The starting design is a nanobody that sits against helices and loops of a target sequence from CorA, a magnesium and cobalt transport protein of Chitinophagaceae. All structures and outcomes here are computed predictions, and no binding has been measured.

Target: MFEKNDKRRLYWLIDQYFSKQINGWTFCNEYYYSYSLEIKSDDLTDIEQSAFSELDKISSRYTDVEEDLIKYPGTYYNEEQLKQKILETKEKLQEQRRV

Starting nanobody: DVQLVESGGGLVQPGGSLRLSCAASESILSHRSNAWYRQGPGEQRELVAVIFKDGDTAYADSVKGRFTISRDNAKNMVYLLMSNLRPEDTAVYYCNRHYYEPWGQGTQVTVSS

Structure prediction before any mutation:
Amino acid sequence: MFEKNDKRRLYWLIDQYFSKQINGWTFCNEYYYSYSLEIKSDDLTDIEQSAFSELDKISSRYTDVEEDLIKYPGTYYNEEQLKQKILETKEKLQEQRRV
Amino acid sequence: DVQLVESGGGLVQPGGSLRLSCAASESILSHRSNAWYRQGPGEQRELVAVIFKDGDTAYADSVKGRFTISRDNAKNMVYLLMSNLRPEDTAVYYCNRHYYEPWGQGTQVTVSS
Repeated sequence: MFEKNDKRRLYWLIDQYFSKQINGWTFCNEYYYSYSLEIKSDDLTDIEQSAFSELDKISSRYTDVEEDLIKYPGTYYNEEQLKQKILETKEKLQEQRRV
Repeated sequence: DVQLVESGGGLVQPGGSLRLSCAASESILSHRSNAWYRQGPGEQRELVAVIFKDGDTAYADSVKGRFTISRDNAKNMVYLLMSNLRPEDTAVYYCNRHYYEPWGQGTQVTVSS
């Protein structure tokens, strides 16, 4: 729906994840395509940049391969860690919303 | 795009060095990470080294201190520099963008006296 260079796509991906329309793997790849490759930092507010950069630290290292989570401790994040960070991101962004 | 081509394998004596190359048909930064895997005779394929979008790396314990993954974004190349090679490093080596992509033919590394 949104183009990859549109910051609204980041919000849409969060909604798609919680509505179970996309899995964690798809979220992390599509998030990368927008946040890391296409969206310009000038288009983000300071709060958006802070929240999305924190999410990027987790999503860029997500894996659902249990063997690698075990063999490479401290390297990857699992689904529960991803889900929690996405939720924190959503809540942080909602706190900045005008009512 | 799923096209990653491995090269640089060969026969080398114990203690020797090789540099493997992985040529990508599109930007290597189009994915979150780039990795090298290997599969020895009768073994399962295992992750050997990974380089993430921010340049951080991780290595299997069996190769830590001897192998170095790197990339050249301008040339769309990922490398694996292997030093102080041992017979147990004998395997087919594959580059991939992390698990969910088709595997290539790989490049054979044989460490033998």

Numbering is sequential along each chain, without an antibody scheme. The binder's CDR1 loop lies along target Tyr32. In CDR2, Phe52 rests on target Arg61, Thr75 and Tyr76, Lys53 pairs with target Asp56, and the binder's Asp54 and Asp56 pair with target Arg61. CDR3 reaches target Trp25, Asp64 and Asp68, while the framework meets target Tyr72. Every substitution is in the binder, and each mutant is built on and compared with the baseline, the best design so far.

## Mutant 1: CDR3

With asparagine in place of His98 and arginine in place of Tyr100, the mutant is far superior by the score. Position 98 trades a hydrogen bond to target Tyr76 for packing on target Trp25. Arg100 keeps the tyrosine's contact with Trp25 and turns a hydrogen bond to target Asp64 into a salt bridge. A long cation plausibly suits this aromatic and acidic patch, though either substitution could drive the gain. Both enter the baseline.

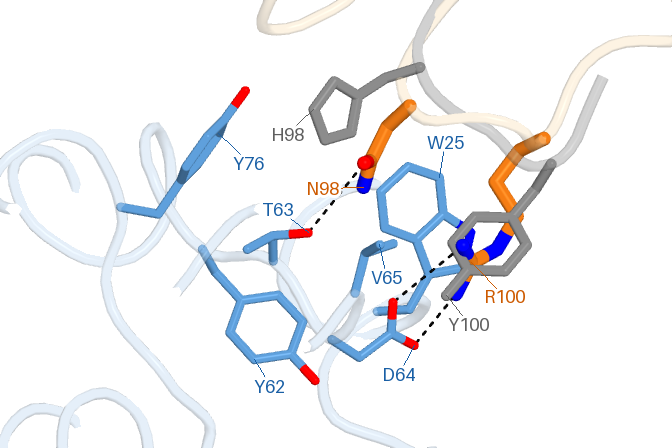
Asn98 and Arg100 near target Trp25, Asp64 and Tyr76, with old side chains gray, new ones orange and target residues blue. Throughout, dashed lines are the polar contacts of just the one model drawn; the discussion ignores those that don't recur across predictions.

## Mutant 2: CDR1 and CDR2

Phenylalanine in place of His31 and asparagine in place of Tyr59 make a mutant that is superior by the score. Where histidine only grazed the target, Phe31 packs against its Trp25 and Asn29 and makes a backbone hydrogen bond to its Tyr32. Position 59 stays peripheral, so the added packing is the likelier cause. Both are kept.

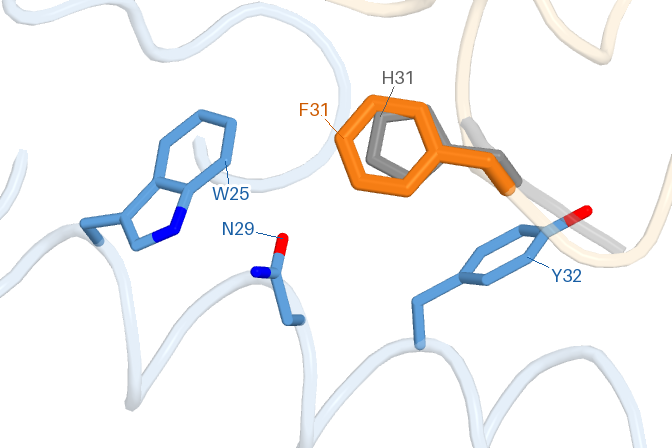
Phenylalanine in place of His31, with target Trp25, Asn29 and Tyr32.

## Mutant 3: CDR2

This mutant has isoleucine in place of Phe52, phenylalanine in place of Lys53, glutamate in place of Asp54 and serine in place of Asp56. By the score it is far inferior. The old residues supplied ring packing and salt bridges around target Asp56 and Arg61. No reliable binding arrangement emerges, so the loss cannot be apportioned.

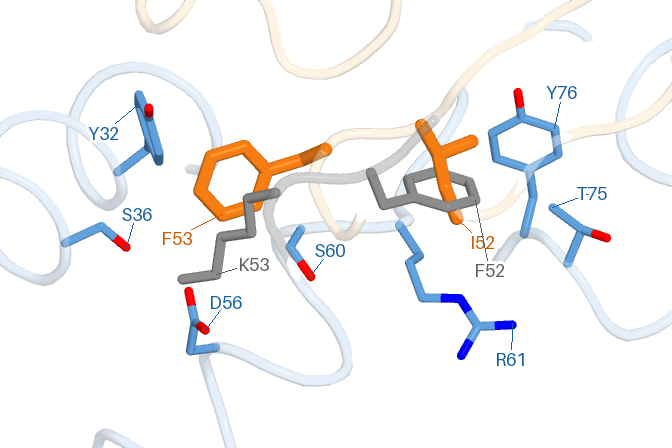
Ile52 and Phe53 with target Tyr32, Asp56, Arg61 and Tyr76.

## Mutant 4: CDR1 and CDR2

Aspartate in place of Ser30, with proline in place of Ala58, proves far inferior by the score. Position 30 remains marginal, while position 58 shifts from target Tyr72 to Thr75. Proline may distort the CDR2 backbone, but the contacts hardly explain so large a loss.

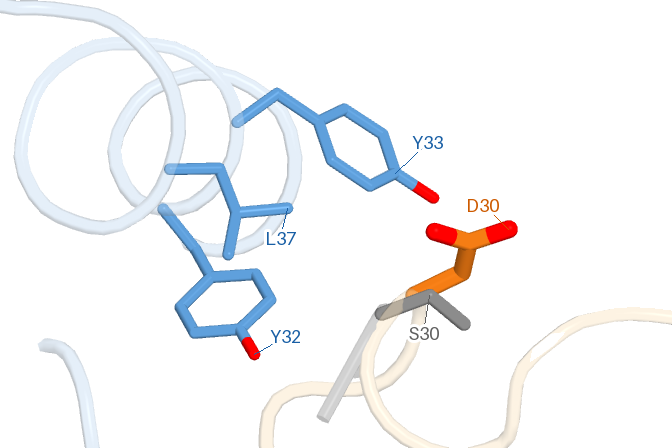
Aspartate in place of Ser30, with target Tyr32, Tyr33 and Leu37.

## Mutant 5: CDR2

Glutamine in place of Phe52 and tryptophan in place of Lys53 leave the mutant far inferior by the score. The model cannot place it with confidence. Losing the ring against target Tyr76 could be responsible, as could putting a bulky neutral group where lysine met target Ser36 and Asp56.

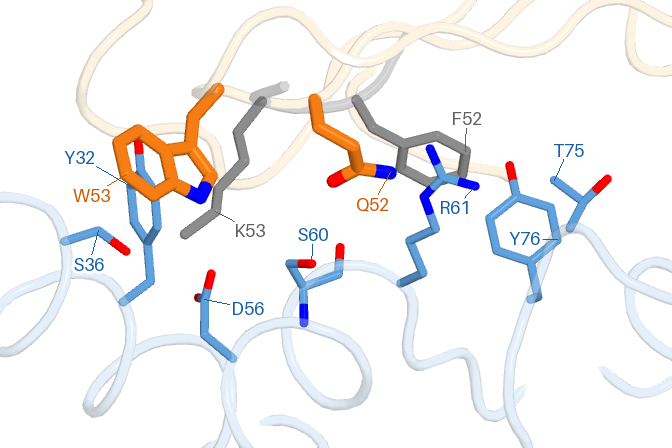
Gln52 and Trp53 with target Ser36, Asp56, Arg61 and Tyr76.

## Mutant 6: CDR1 and CDR2

Given valine in place of Phe31 and proline in place of Asn59, the design is far inferior by the score. Valine loses the packing on target Trp25 and Asn29. Proline may disturb the neighbouring backbone, since binder Ala60 loses its hydrogen bond to target Tyr72.

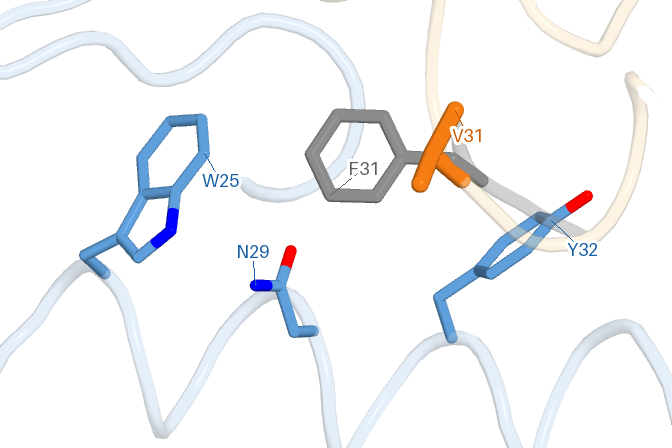
Valine in place of Phe31, with target Trp25, Asn29 and Tyr32.

## Mutant 7: all three loops

Here tryptophan stands in place of Ser30, asparagine in place of Lys53, tyrosine in place of Asn98 and glycine in place of Arg100. The result is far inferior by the score. Trp30 reaches target Leu37, and Tyr98 adds contacts with target Asp68 and Tyr76. However, the salt bridges to target Asp56 and Asp64 vanish, along with Arg100's packing on target Trp25, and these losses may outweigh the gains.

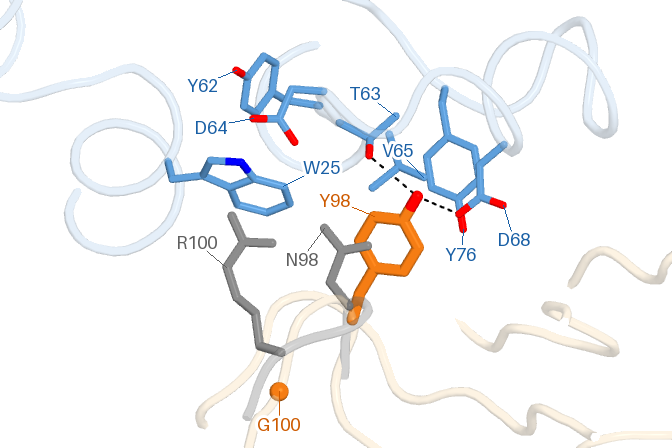
Tyr98 and Gly100 with target Trp25, Thr63, Asp64 and Asp68.

## Mutant 8: all three loops

Proline in place of Arg32, histidine in place of Lys53, arginine in place of Tyr99 and glycine in place of Glu101 are together superior by the score. Pro32 gives up arginine's hydrogen bonds but still packs on target Tyr32 and Ser60, and may stiffen CDR1. His53 meets target Asp56 through a hydrogen bond instead of a salt bridge. Arg99 keeps the packing on target Val65 and adds a salt bridge to target Asp68, a plausible source of the gain. Gly101 makes no lasting contact. All four join the baseline.

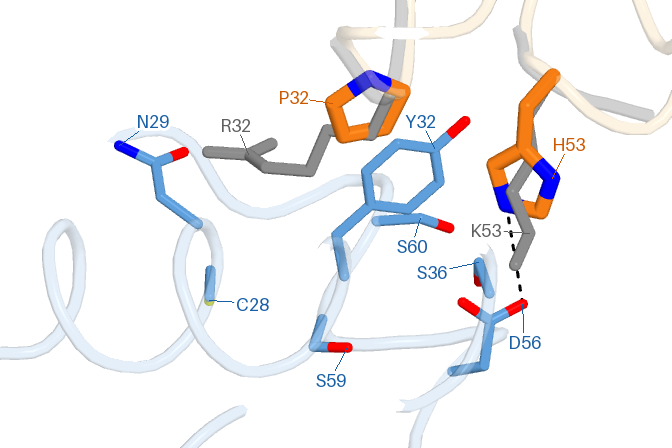
Pro32 and His53 with target Tyr32, Asp56 and Ser60.

## Mutant 9: CDR1

By the score, leucine in place of Phe31 with alanine in place of Pro32 is inferior. Phe31 only brushes the target in this baseline, and Leu31 makes a backbone hydrogen bond to target Tyr32. Alanine keeps proline's packing partners. The cost may lie in loop flexibility, or in binder Asn98 losing its hydrogen bond to the backbone of target Tyr62.

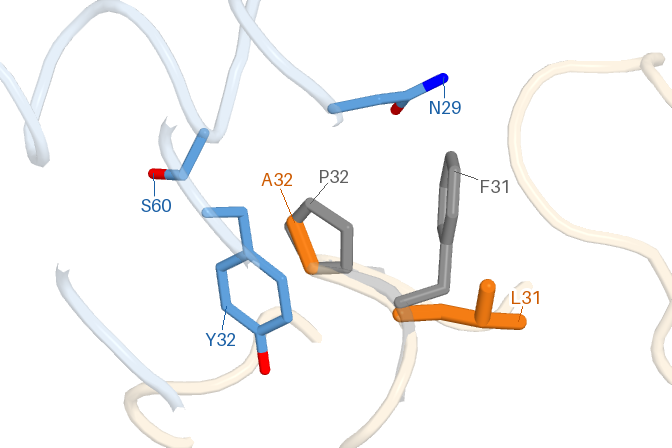
Leu31 and Ala32 with target Asn29, Tyr32 and Ser60.

## Mutant 10: CDR1 and CDR2

Glutamate in place of Ser30 and asparagine in place of Asp56 leave the score about level. Position 30 still only skims the target. Asn56 gives up the salt bridge to target Arg61, which appears dispensable, perhaps because binder Asp54 also pairs with that arginine. The baseline stands.

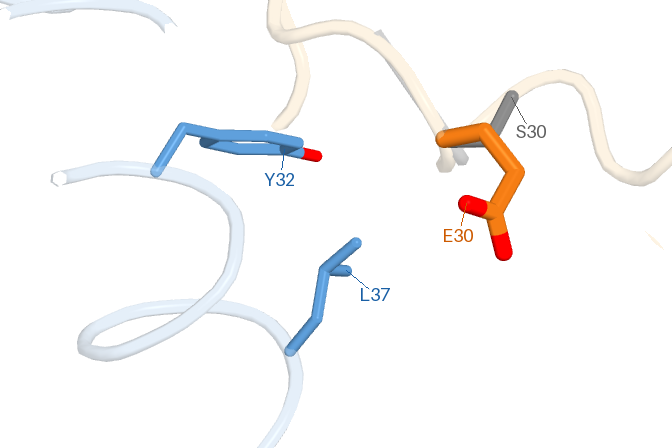
Glutamate in place of Ser30, with target Tyr32 and Leu37.

## Mutant 11: CDR2

With arginine in place of Val50 and leucine in place of Phe52, the mutant is far inferior by the score. Valine lay lightly against target Thr75 and Tyr76, whereas Arg50 brings a positive charge close to target Arg61. Leucine keeps only Arg61 of the ring's partners. Repulsion and lost packing may both contribute.

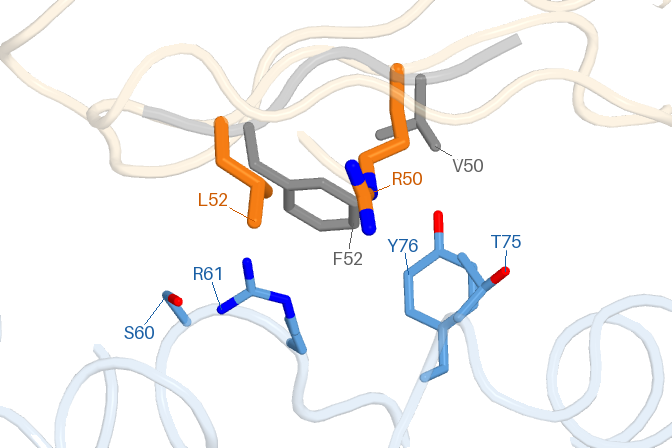
Arg50 and Leu52 with target Arg61, Thr75 and Tyr76.

## Mutant 12: CDR2 and CDR3

The score is essentially unchanged by glutamate in place of Asp56 and lysine in place of Arg100. Position 56 again loses its salt bridge to target Arg61. Lysine keeps the packing on target Trp25 and forms a salt bridge to target Asp64 that arginine lacks in this baseline. Either cation seems to serve, but neither substitution is kept.

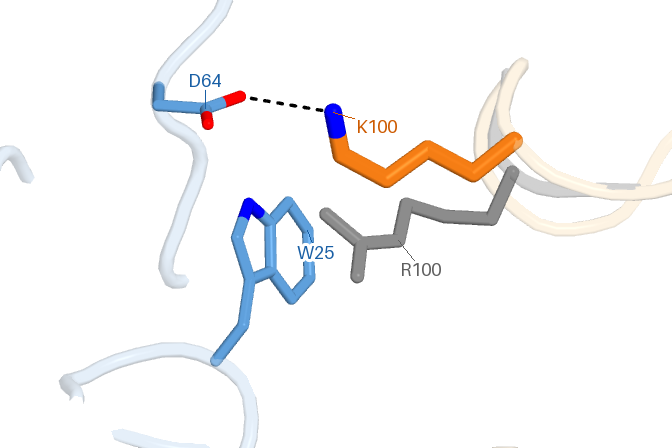
Lysine in place of Arg100, with target Trp25 and Asp64.

## Mutant 13: all three loops

This design carries glutamine in place of Ser30, leucine in place of Pro32, glycine in place of Ala58 and tyrosine in place of Arg99. It is far inferior by the score. Leu32 additionally reaches target Cys28, but Gly58 loses target Tyr72 and Thr75, and Tyr99 cannot keep the salt bridge to target Asp68. Binder Asp54 also comes near the like charge of target Asp56.

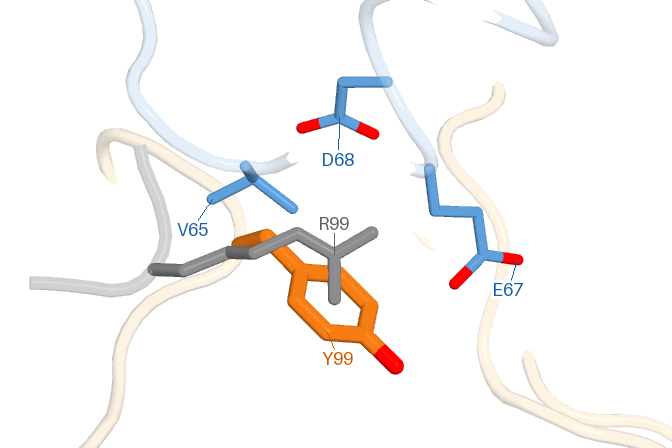
Tyrosine in place of Arg99, with target Val65, Glu67 and Asp68.

## Mutant 14: CDR1 and CDR2

Isoleucine in place of both Leu29 and Pro32, methionine in place of Phe52 and histidine in place of Asp56 give a far inferior score. Ile29 keeps the backbone bond to target Tyr32, and Ile32 broadens its packing. Met52, however, retains only target Tyr76, His56 merely rests on target Arg61, and binder His53 loses its hydrogen bond to target Asp56. A loosened CDR2 is the likely cost.

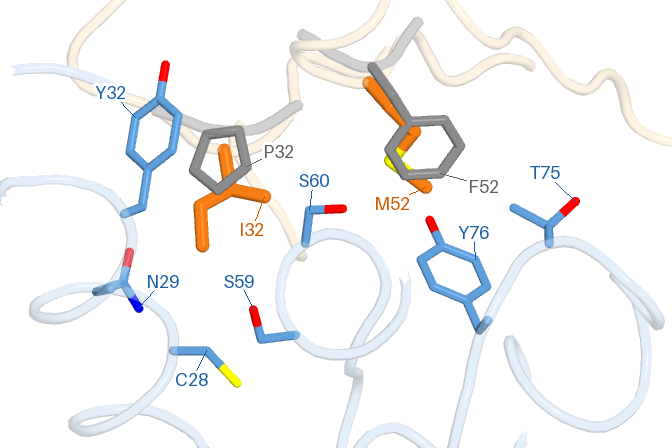
Ile32 and Met52 with target Cys28, Tyr32, Thr75 and Tyr76.

## Mutant 15: CDR2

Far inferior by the score is the pairing of tyrosine in place of Val50 and histidine in place of Phe52. No dependable complex is predicted. Tyrosine may crowd target Thr75 and Tyr76, and a smaller, polar ring may be a poor stand-in for phenylalanine.

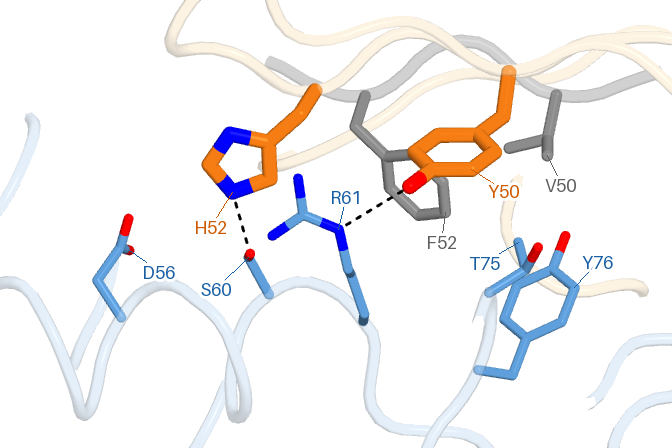
Tyr50 and His52 with target Arg61, Thr75 and Tyr76.

## Mutant 16: all three loops

With proline in place of Phe31, valine in place of Pro32, phenylalanine in place of Asp56 and threonine in place of Asn98, the score is far inferior. Val32 loses its packing, and binder Leu29 no longer bonds to target Tyr32, suggesting a displaced CDR1. Pro31 and Phe56 only graze the surface. Thr98 keeps target Trp25 but not the hydrogen bond to target Tyr62.

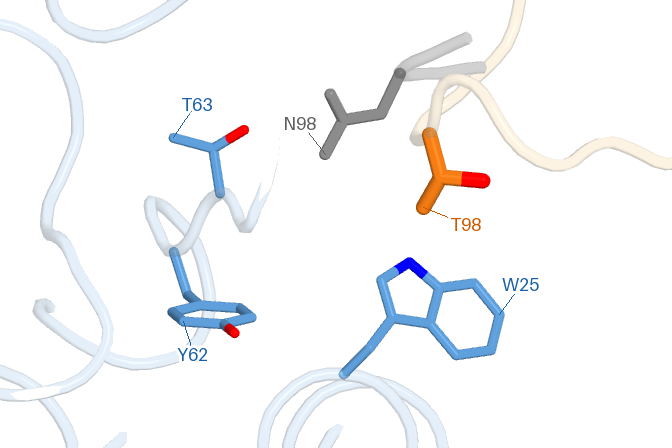
Threonine in place of Asn98, with target Trp25, Tyr62 and Thr63.

## Mutant 17: CDR2 and CDR3

Asparagine in place of Val50 and phenylalanine in place of Arg100 are far inferior by the score. Asn50 gains a hydrogen bond to target Tyr76, while position 100 leaves target Trp25 for Val65. The new bond may not repay the removal of a cation from this acidic region.

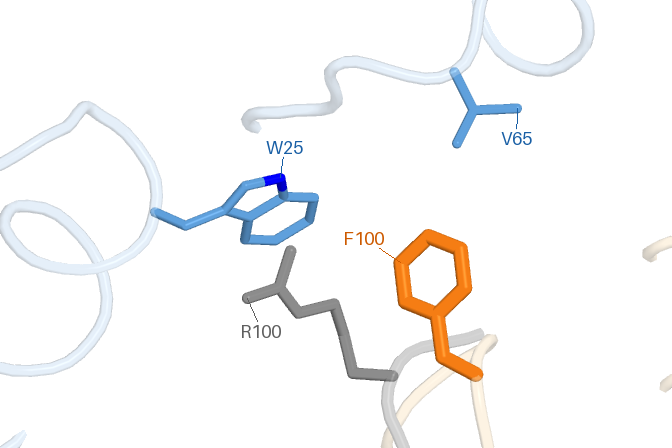
Phenylalanine in place of Arg100, with target Trp25 and Val65.

## Mutant 18: all three loops

The substitutions are glutamine in place of Ser30, threonine in place of Phe31, glutamate in place of Asn59 and leucine in place of Arg99. By the score, the mutant is far inferior. Positions 30 and 59 stay peripheral, and Thr31 makes a backbone bond to target Tyr32. Leu99 loses both the packing on target Val65 and the salt bridge to target Asp68, the most evident cost.

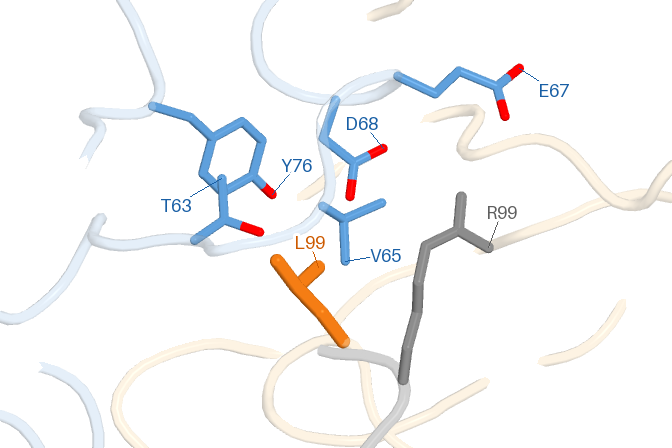
Leucine in place of Arg99, with target Thr63, Val65 and Asp68.

## The resulting design

The best design is mutant 8, which also carries the substitutions of mutants 1 and 2. It is far superior to the start by the score, and its interface is predicted with confidence.

Final nanobody: DVQLVESGGGLVQPGGSLRLSCAASESILSFPSNAWYRQGPGEQRELVAVIFHDGDTANADSVKGRFTISRDNAKNMVYLLMSNLRPEDTAVYYCNRNRRGPWGQGTQVTVSS

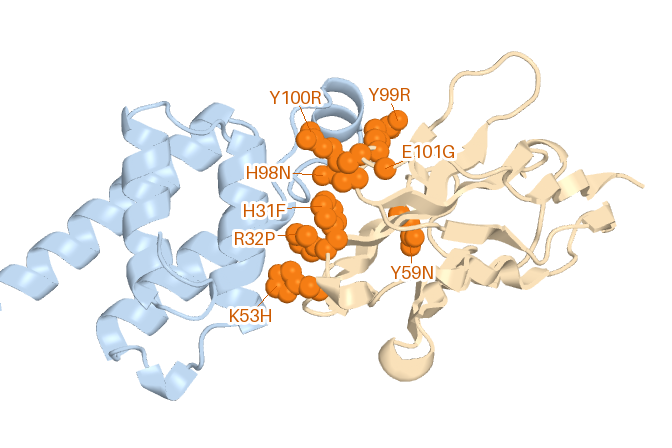
The final complex, with the target pale blue, the binder pale orange and side chains that differ from the start as orange spheres.

## What the target asks of a binder

No substitution was tested alone, so these preferences are inferred. In CDR3, the predictions favor asparagine at 98 against target Trp25 and Tyr62, arginine at 99 for target Val65 and Asp68, and arginine or lysine at 100 beside target Trp25 and Asp64. In CDR1, they favor Phe31 and Pro32, near target Tyr32.

In CDR2, they favor Phe52 against target Arg61, Thr75 and Tyr76, a hydrogen bond donor such as histidine at 53 for target Asp56, and an acid at 54 for target Arg61. Small, nonpolar Val50 and Ala58 are best retained, along with framework Leu47, Val48 and Ala60, whose backbones bond to target Tyr72. Binder positions 30 and 56 tolerate some polar alternatives.

The predictions disfavor replacing Phe52, placing a positive charge at 50 near target Arg61, introducing proline at 58 or 59, and removing the CDR3 cations. Extra contacts elsewhere do not appear to make up for these changes.